The target is an ArsR-type helix-turn-helix domain protein from Bacillales. The site of interest combines a helical surface with neighbouring loops.

Target sequence: MRSHYETEMAKAAKALSDPIRMKILTMIKMGRQPDYQSPVCTFEPAAVCPADLQLKLGDVSPSKLSYHLKELKDEGYIKECREGKRHYYSLQPERLKQFTKDLSWLYE

The binder is a nanobody, which starts as: QLQLVESGGGLVQAGGSMRLSCAASGSIGGYFMGWHRQAPGKQRELVAAIAGFMTLYDDSVKGRFTISRDNTKNTVYLQMNSLKVEDTAVYYCARWTNNKSYPFYWGQGTQVTVSS

The predicted pose of the binder on its target:
């Protein structure tokens, strides 16, 4: 019992503790831009494809981008939708709300 | 309909500075605001965006351009320093919408020309 809160909060915070992952979250929040070239996801039209994120992230290799997306997905900050051979990502804002609520326990 | 009017564009020498302004006819608080640019023969690309305290910059302008806003004046600014010939474009102010059919309100654009 002693480690549940500390362990879960540490995992949740670690996923957010990288400037590249925070930029990815911001870009996903902003949604598709006019120069994004991947097809619109039918299931979630605002969702973004890694190929379009890659173009805007510069020095981040495809494998490093996959790693960062997995870190965010595994903690529930983003969700994946597959359409054909493409992966699309959108925010799960309720997870960020829950993280903020759990963190507030420390000062309330 | 929200109207966005850009101003401050013009001709500037490489290495120079320029400040763009975008006056909105309605509230900009609570929305993403941004600047896109379009060079001849290219697609419109995001240059900078702002929401709350968060900013995002295209890598080609990072460290040279600064986006800011004044919600009480419904105005967004783009400070452009160390300008390069490659920055030559029509610059558009944008507000994101919550509507998937028309995701942006756009201004009419202001030309920025950087001479060598």
């Amino acid at each position: 019992m002693r480690s549940h809160y500390e362990t879960e909060m540490a995992k949740a915070a670690k996923a957010l503790s990288d400037p590249i992952r925070m930029k990815i979250l911001t870009m996903i929040k902003m949604g598709r831009q006019p120069d994004y070239q991947s097809p619109v996801c039918t299931f979630e039209p605002a969702a973004v494809c890694p190929a379009d994120l890659q173009l805007k992230l510069g020095d981040v290799s495809p494998s490093k981008l996959s790693y960062h997306l997995k870190e965010l997905k595994d903690e529930g900050y983003i969700k994946e939708c597959r359409e054909g051979k493409r992966h699309y990502y959108s925010l799960q804002p309720e997870r960020l709300k829950q993280f903020t609520k759990d963190l507030s326990w420390l000062y309330e | 309909q929200l109207q966005l009017v850009e101003s401050g564009g013009g001709l500037v020498q490489a290495g120079g500075s320029m400040r763009l302004s975008c006056a909105a006819s309605g509230s900009i608080g609570g929305y993403f605001m941004g600047w896109h640019r379009q060079a001849p023969g290219k697609q419109r690309e995001l240059v900078a965006a702002i929401a709350g305290f968060m900013t995002l910059y295209d890598d080609s302008v990072k460290g040279r351009f600064t986006i800011s806003r004044d919600n009480t004046k419904n105005t967004v600014y783009l400070q452009m320093n160390s300008l390069k010939v490659e920055d030559t474009a029509v610059y558009y102010c944008a507000r994101w919408t919550n509507n998937k059919s028309y995701p942006f309100y756009w201004g009419q654009g202001t030309q920025v020309t950087v001479s060598s």

Numbering runs sequentially along each chain, with no antibody scheme. Every structure here is a computer prediction, and every outcome is calculated from its interface rather than measured. Each mutant is compared with the parent, the best design so far, and all mutations are in the binder.

## Asn99 in CDR3

Is Asn99→Gly a gain, a loss or a wash? A predicted loss. Neither this mutant nor the starting design can be placed reliably on the target, so contacts cannot tell us why.

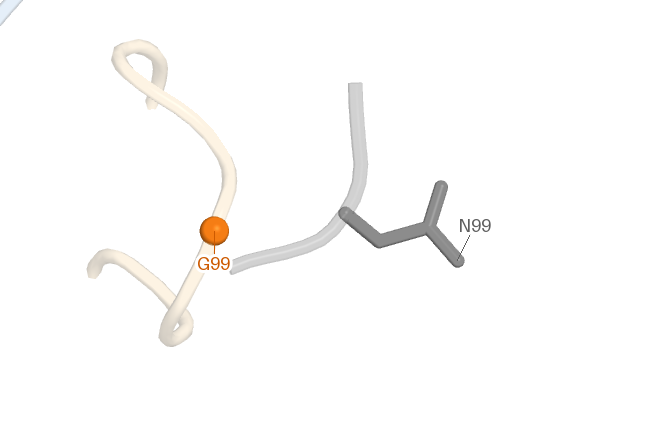
Asn99→Gly, with the old side chain gray, the new residue orange and no target residue (blue when drawn) in range. The close-ups each come from a single predicted structure, whose polar contacts are dashed; the text goes by what most predictions agree on, which may be fewer bonds.

## Leu56 in CDR2

What happens to binding with Leu56→Pro? It is predicted to rise. The binder now has a credible placement, with Pro56 against Thr26 and Met30 of the target helix. Proline's compact ring may fit that surface while stiffening the backbone. This mutant becomes the parent.

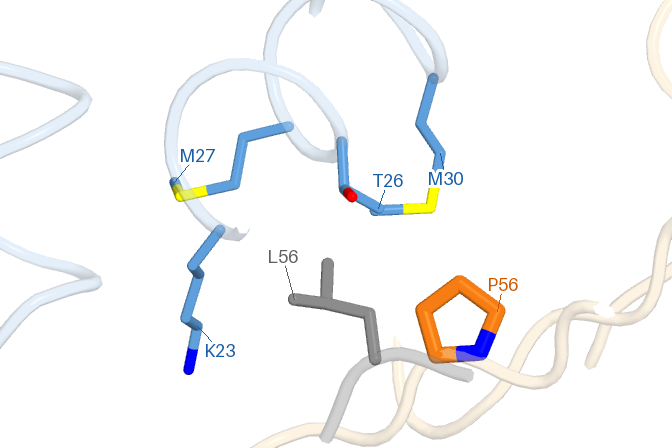
Leu56→Pro beside target Lys23, Thr26, Met27 and Met30.

## Thr55 in CDR2

Would you expect Thr55→Ala to make a better or a worse binder? Neither; it is predicted to stay comparable. Neither residue keeps a contact with the target, so there is probably little to lose. Thr55 stays.

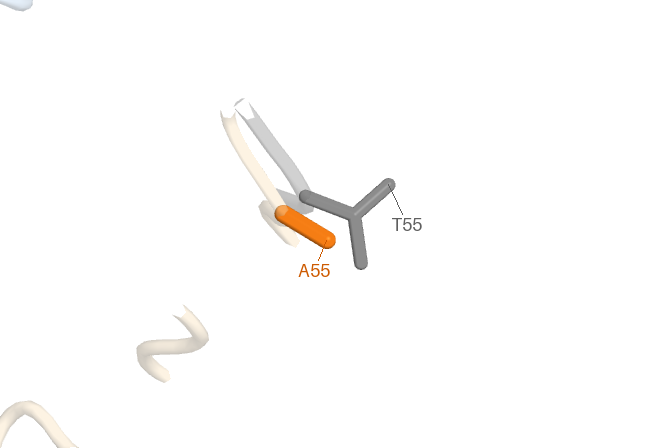
Thr55→Ala, with no target residue near enough to draw.

## Phe104 in CDR3

True or false: Phe104→Ile favors binding? False; predicted binding falls sharply. Phe104 only grazes target Arg32, Gln33 and Pro34, yet with isoleucine the docking becomes uncertain. Light contact need not mean a dispensable residue.

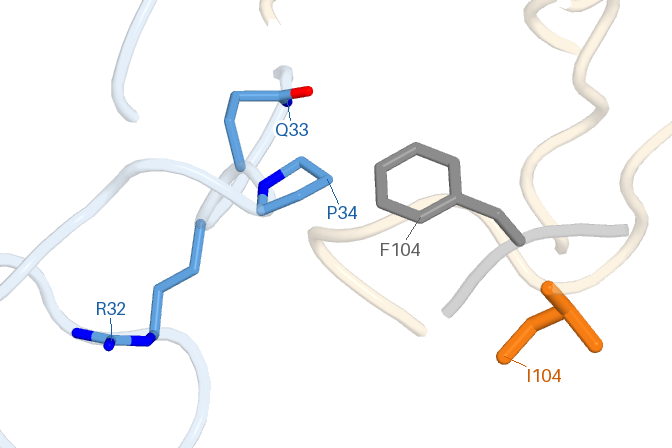
Phe104→Ile on the parent's pose, beside target Arg32, Gln33 and Pro34.

## Leucine at 104

Does Phe104→Leu strengthen or weaken the complex? It greatly weakens the modelled complex, leaving no dependable placement. Leucine branches farther from the backbone than isoleucine, and the shared result suggests that hydrophobicity alone cannot replace the ring.

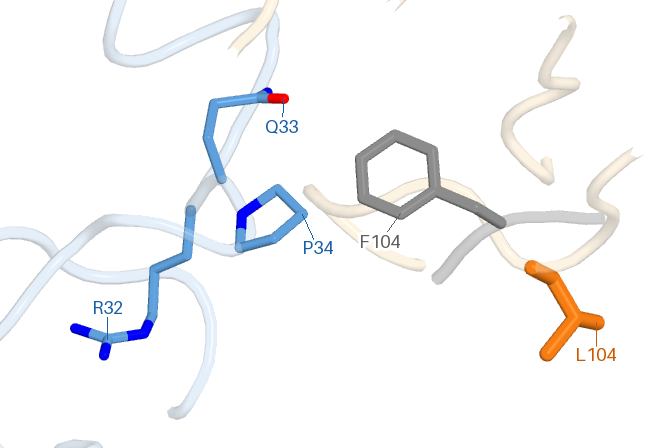
Phe104→Leu on the parent's pose, near target Arg32, Gln33 and Pro34.

## Ala49 in CDR2

A quick check on Ala49→Ser: gain, loss or wash? A large predicted loss. Alanine brushes target Met30, while the serine mutant has no clear binding mode. A hydroxyl may be costly to bury beside that nonpolar side chain.

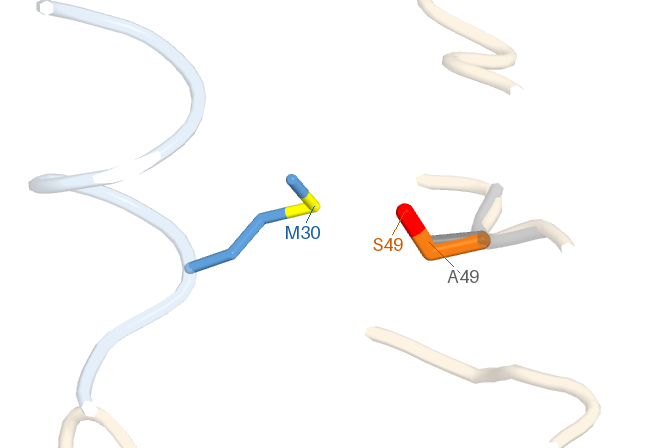
Ala49→Ser on the parent's pose, beside target Met30.

## Tyrosine at 104

Where does binding go with Phe104→Tyr? Far down, the prediction says, and the placement by target Arg32 to Pro34 is no longer reliable. Tyrosine keeps the ring and adds only a hydroxyl, so the position seems to need both phenylalanine's shape and its nonpolar tip.

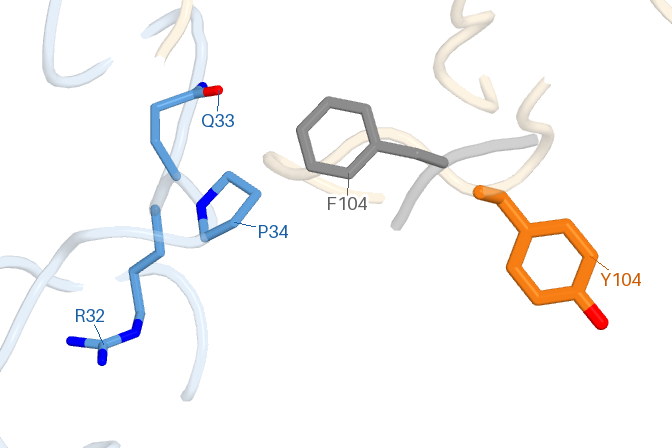
Phe104→Tyr on the parent's pose, with target Arg32, Gln33 and Pro34.

## Lys100 in CDR3

Is the binder better or worse for Lys100→Ile? Neither; computed binding is about the same. Lysine forms a salt bridge with target Glu44 and rests on target Pro45. Isoleucine keeps only the Pro45 contact, suggesting the charge pair is dispensable. The parent is unchanged.

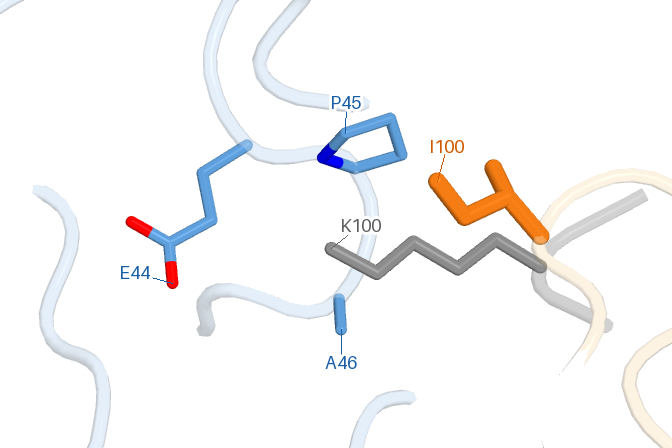
Lys100→Ile beside target Glu44, Pro45 and Ala46.

## Trp96 in CDR3

True or false: Trp96→Tyr helps binding? False; it is predicted to hurt badly. Tryptophan lies against target Met30 and hydrogen-bonds to its backbone. With tyrosine no convincing complex emerges, perhaps because the smaller ring and differently placed donor cannot do both jobs.

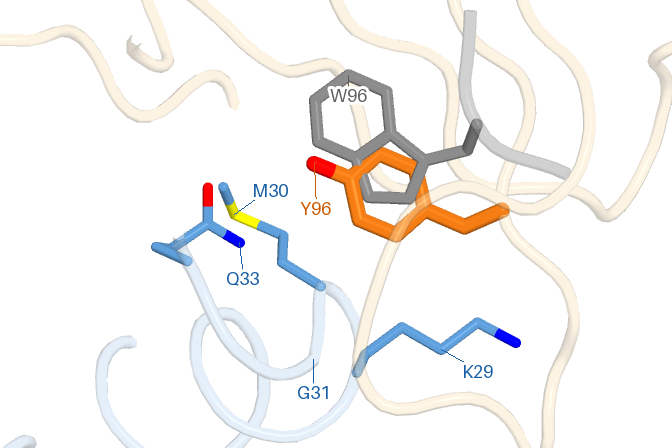
Trp96→Tyr beside target Lys29, Met30, Gly31 and Gln33.

## Methionine at 100

Does Lys100→Met tighten or loosen the complex? It loosens it in the model. The contacts with target Glu44 and Pro45 give way to a faint touch on target Lys29, although binder Pro103 now meets target Gln33. Since isoleucine also drops the salt bridge, the lost Pro45 packing or a shifted loop is the likelier cause.

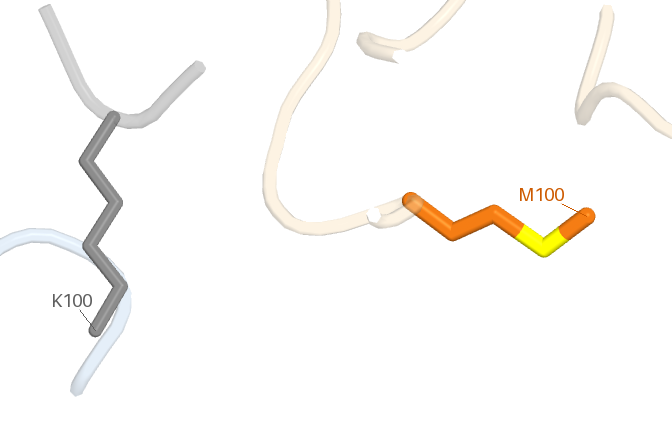
Lys100→Met on the mutant's pose, with no target residue in range.

## Positions 32 and 56

Gain, loss or wash for Phe32→Tyr/Pro56→Leu? A heavy predicted loss. In the parent, Phe32 of CDR1 leans on target Lys29 and Met30, and Pro56 on target Thr26 and Met30. The mutant cannot be placed with confidence. Undoing the proline probably contributes, but tyrosine's share is unknown.

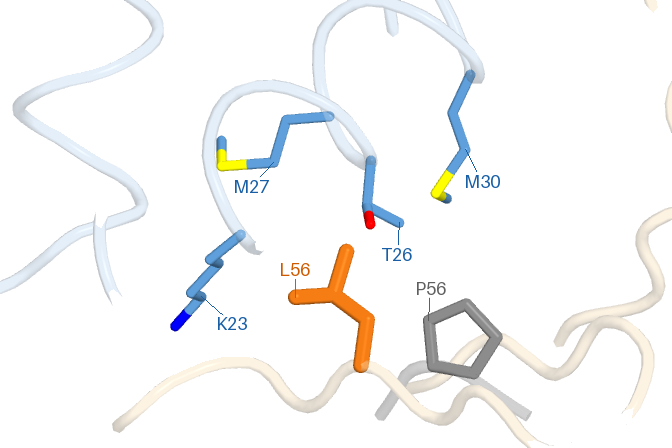
Pro56→Leu beside target Lys23, Thr26, Met27 and Met30.

## Positions 57 and 104

What becomes of binding with Tyr57→Leu/Phe104→Tyr? It is expected to drop steeply, and the docking turns doubtful. In the parent, Tyr57 of CDR2 only skims target Lys23. Phe104→Tyr is very damaging alone, so we learn little about position 57.

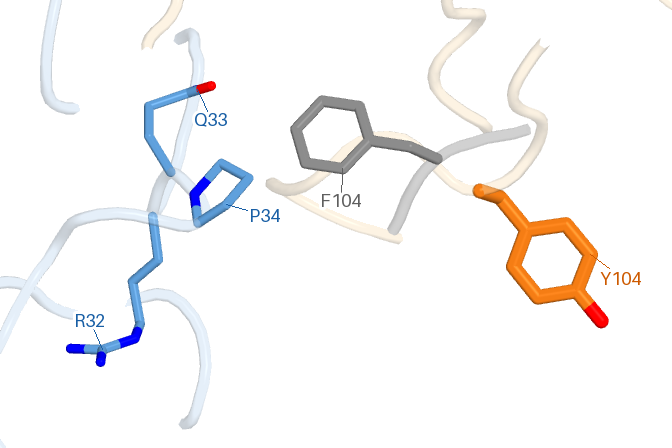
Phe104→Tyr from the double mutant, overlaid beside target Arg32, Gln33 and Pro34.

## Histidine at 32

Would you call Phe32→His a better or a worse binder? A much worse one, by prediction. Phenylalanine's packing on target Lys29 and Met30 gives way to an unresolved binding mode. Histidine is also flat, but may be too small and polar for that patch.

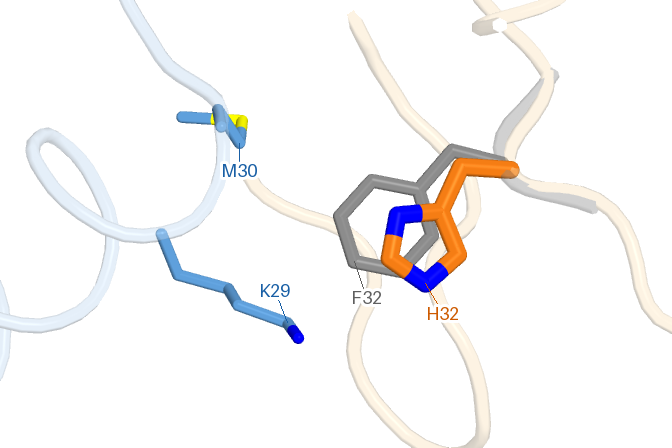
Phe32→His on the parent's pose, beside target Lys29 and Met30.

## Aspartate at 32

True or false: Phe32→Asp improves on the parent? False; computed binding is far poorer. You might imagine a salt bridge to target Lys29, but no trustworthy complex appears. Every replacement tried here adds polarity, which suggests that the useful partners are the nonpolar parts of target Lys29 and Met30.

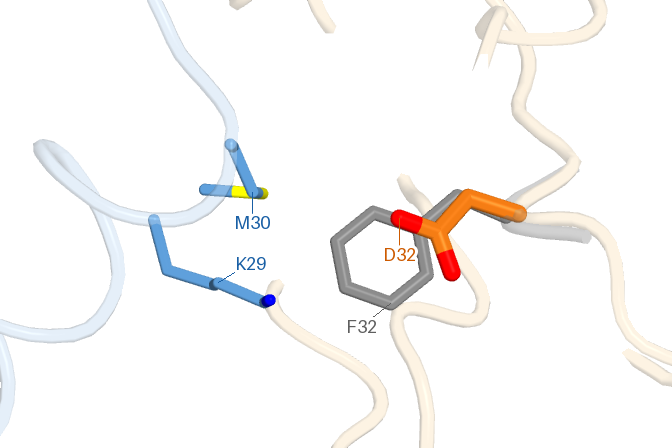
Phe32→Asp on the parent's pose, near target Lys29 and Met30.

## Positions 100 and 103

Does Lys100→Gly/Pro103→Lys strengthen or weaken the complex? It strengthens the predicted complex greatly. Position 100 gives up target Glu44 and Pro45, and position 103 has no lasting contact before or after.

The new bonds lie elsewhere in CDR3. Asn98 hydrogen-bonds to the target backbone at Ile28 and Lys29, and Tyr102 does so at target Arg32. Adding a glycine and removing a proline may let the loop settle differently, though neither mutation can be credited alone. Both carry forward.

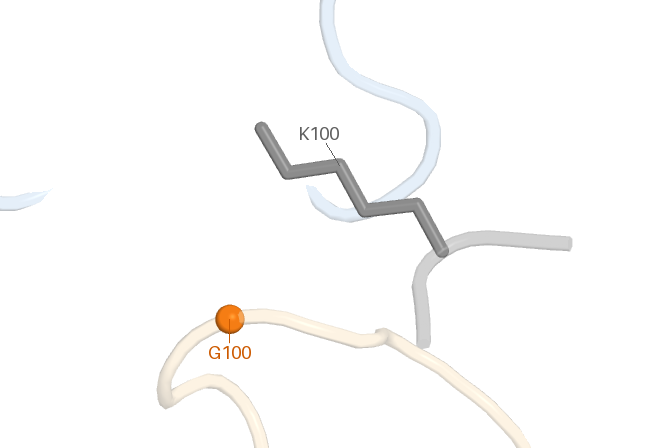
Lys100→Gly on the mutant's pose, with no target residue close enough to draw.

## Tyr102 in CDR3

What about Tyr102→Ile: gain, loss or wash? A predicted gain. Tyrosine hydrogen-bonds to the backbone of target Arg32 and lies against target Arg32, Pro45 and Ala46. Isoleucine gives up that bond and nestles against target Gly31 and Ala46.

Meanwhile, binder Gly100 gains a backbone-to-backbone hydrogen bond with target Ala46, Trp96 picks up packing on target Met30, and Phe104 on target Gln33. The more compact side chain may let the loop sit closer. This is the new parent.

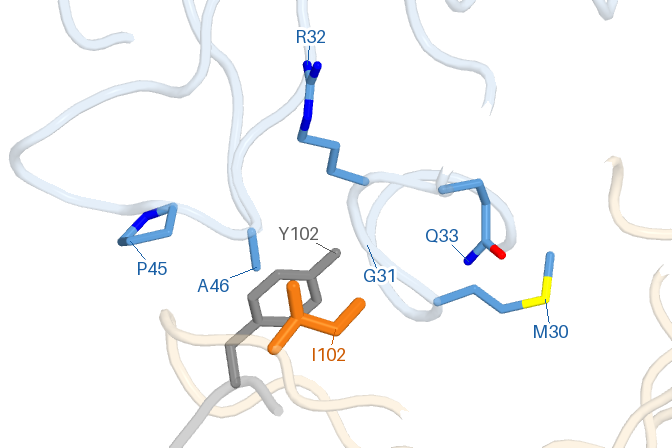
Tyr102→Ile among target Met30 to Gln33, Pro45 and Ala46.

## Alanine at 102

How does binding respond to Ile102→Ala? It is predicted to fall a long way. Alanine contacts target Pro45 and Ala46 but no longer Gly31, and binder Gly100 loses its bond to Ala46. Isoleucine's intermediate bulk seems to position the loop better than either tyrosine or alanine.

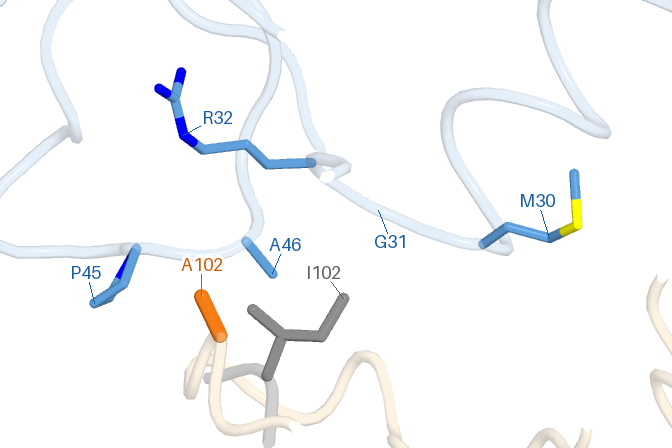
Ile102→Ala among target Met30, Gly31, Arg32, Pro45 and Ala46.

## Positions 96 and 101

Can you judge whether Trp96→Gln/Ser101→Val makes a better or a worse binder? A far worse one, as modelled. Glutamine keeps the hydrogen bond to target Met30's backbone and adds one to target Gln33, but loses tryptophan's packing on Met30. Valine drops serine's light touch on target Pro45 and Ala46.

Elsewhere, binder His36 loses a hydrogen bond to target Gln33, Arg44 its packing on target Pro34, and Pro56 its packing on target Met30. New contacts from binder Ala49 to target Met30 and Ile102 to target Arg32 do not compensate. Tryptophan's broad ring probably matters, but the two mutations' effects cannot be separated.

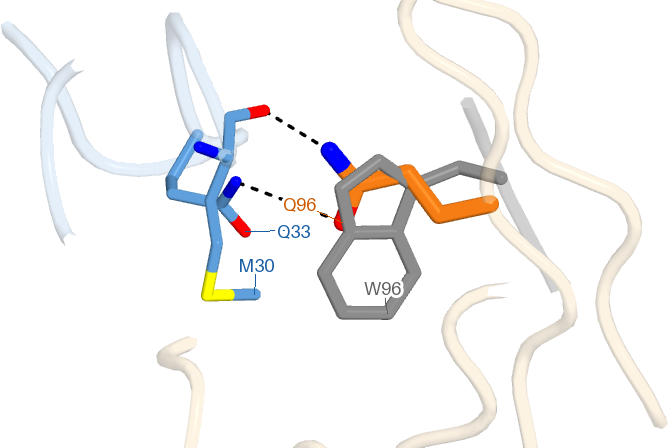
Trp96→Gln beside target Met30 and Gln33.

## Histidine at 100

True or false: Gly100→His favors binding? False; it strongly disfavors predicted binding. The backbone hydrogen bond to target Ala46 gives way to glancing contact with target Pro45 and Ala46, although binder Asn98 gains packing on target Met30. In this arrangement the loop may need glycine's small size or backbone freedom.

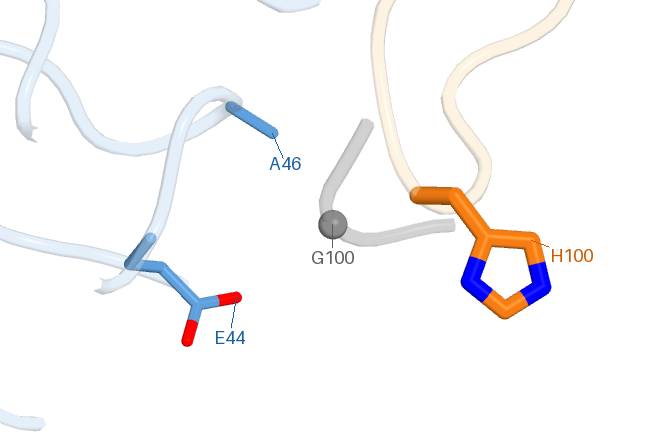
Gly100→His beside target Glu44 and Ala46.

## What the target wants

The best design carries Leu56→Pro/Lys100→Gly/Tyr102→Ile/Pro103→Lys. It is predicted to bind far better than the start, with a confidently modelled interface.

Its sequence is: QLQLVESGGGLVQAGGSMRLSCAASGSIGGYFMGWHRQAPGKQRELVAAIAGFMTPYDDSVKGRFTISRDNTKNTVYLQMNSLKVEDTAVYYCARWTNNGSIKFYWGQGTQVTVSS

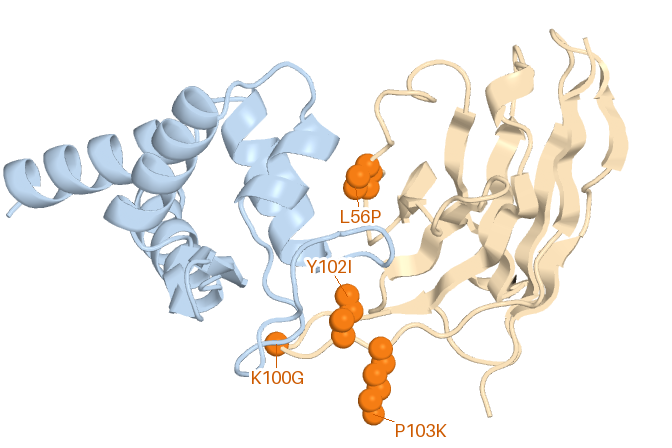
The whole complex, target pale blue and binder pale orange, with side chains that differ from the start as orange spheres.

The predictions favor a nonpolar cluster around target Met30: phenylalanine at binder position 32, proline at 56 and tryptophan at 96, joined by framework Leu46, with alanine kept at 49. In CDR3 they favor hydrogen bonds to the target backbone from Trp96, Asn98 and Gly100, a medium-sized isoleucine at 102, and phenylalanine at 104 against target Gln33 and Pro34.

The framework adds contacts that no mutant tests directly. Binder His36, Gln43, Arg44 and Trp106 engage the target loop from Gln33 to Asp35, and binder Asp59 forms a salt bridge with target Lys23.

The predictions argue against adding polarity at 32 or 49, replacing the rings at 56, 96 or 104, trimming 102 to alanine, or putting a bulky residue at 100 once its backbone bonds to the target.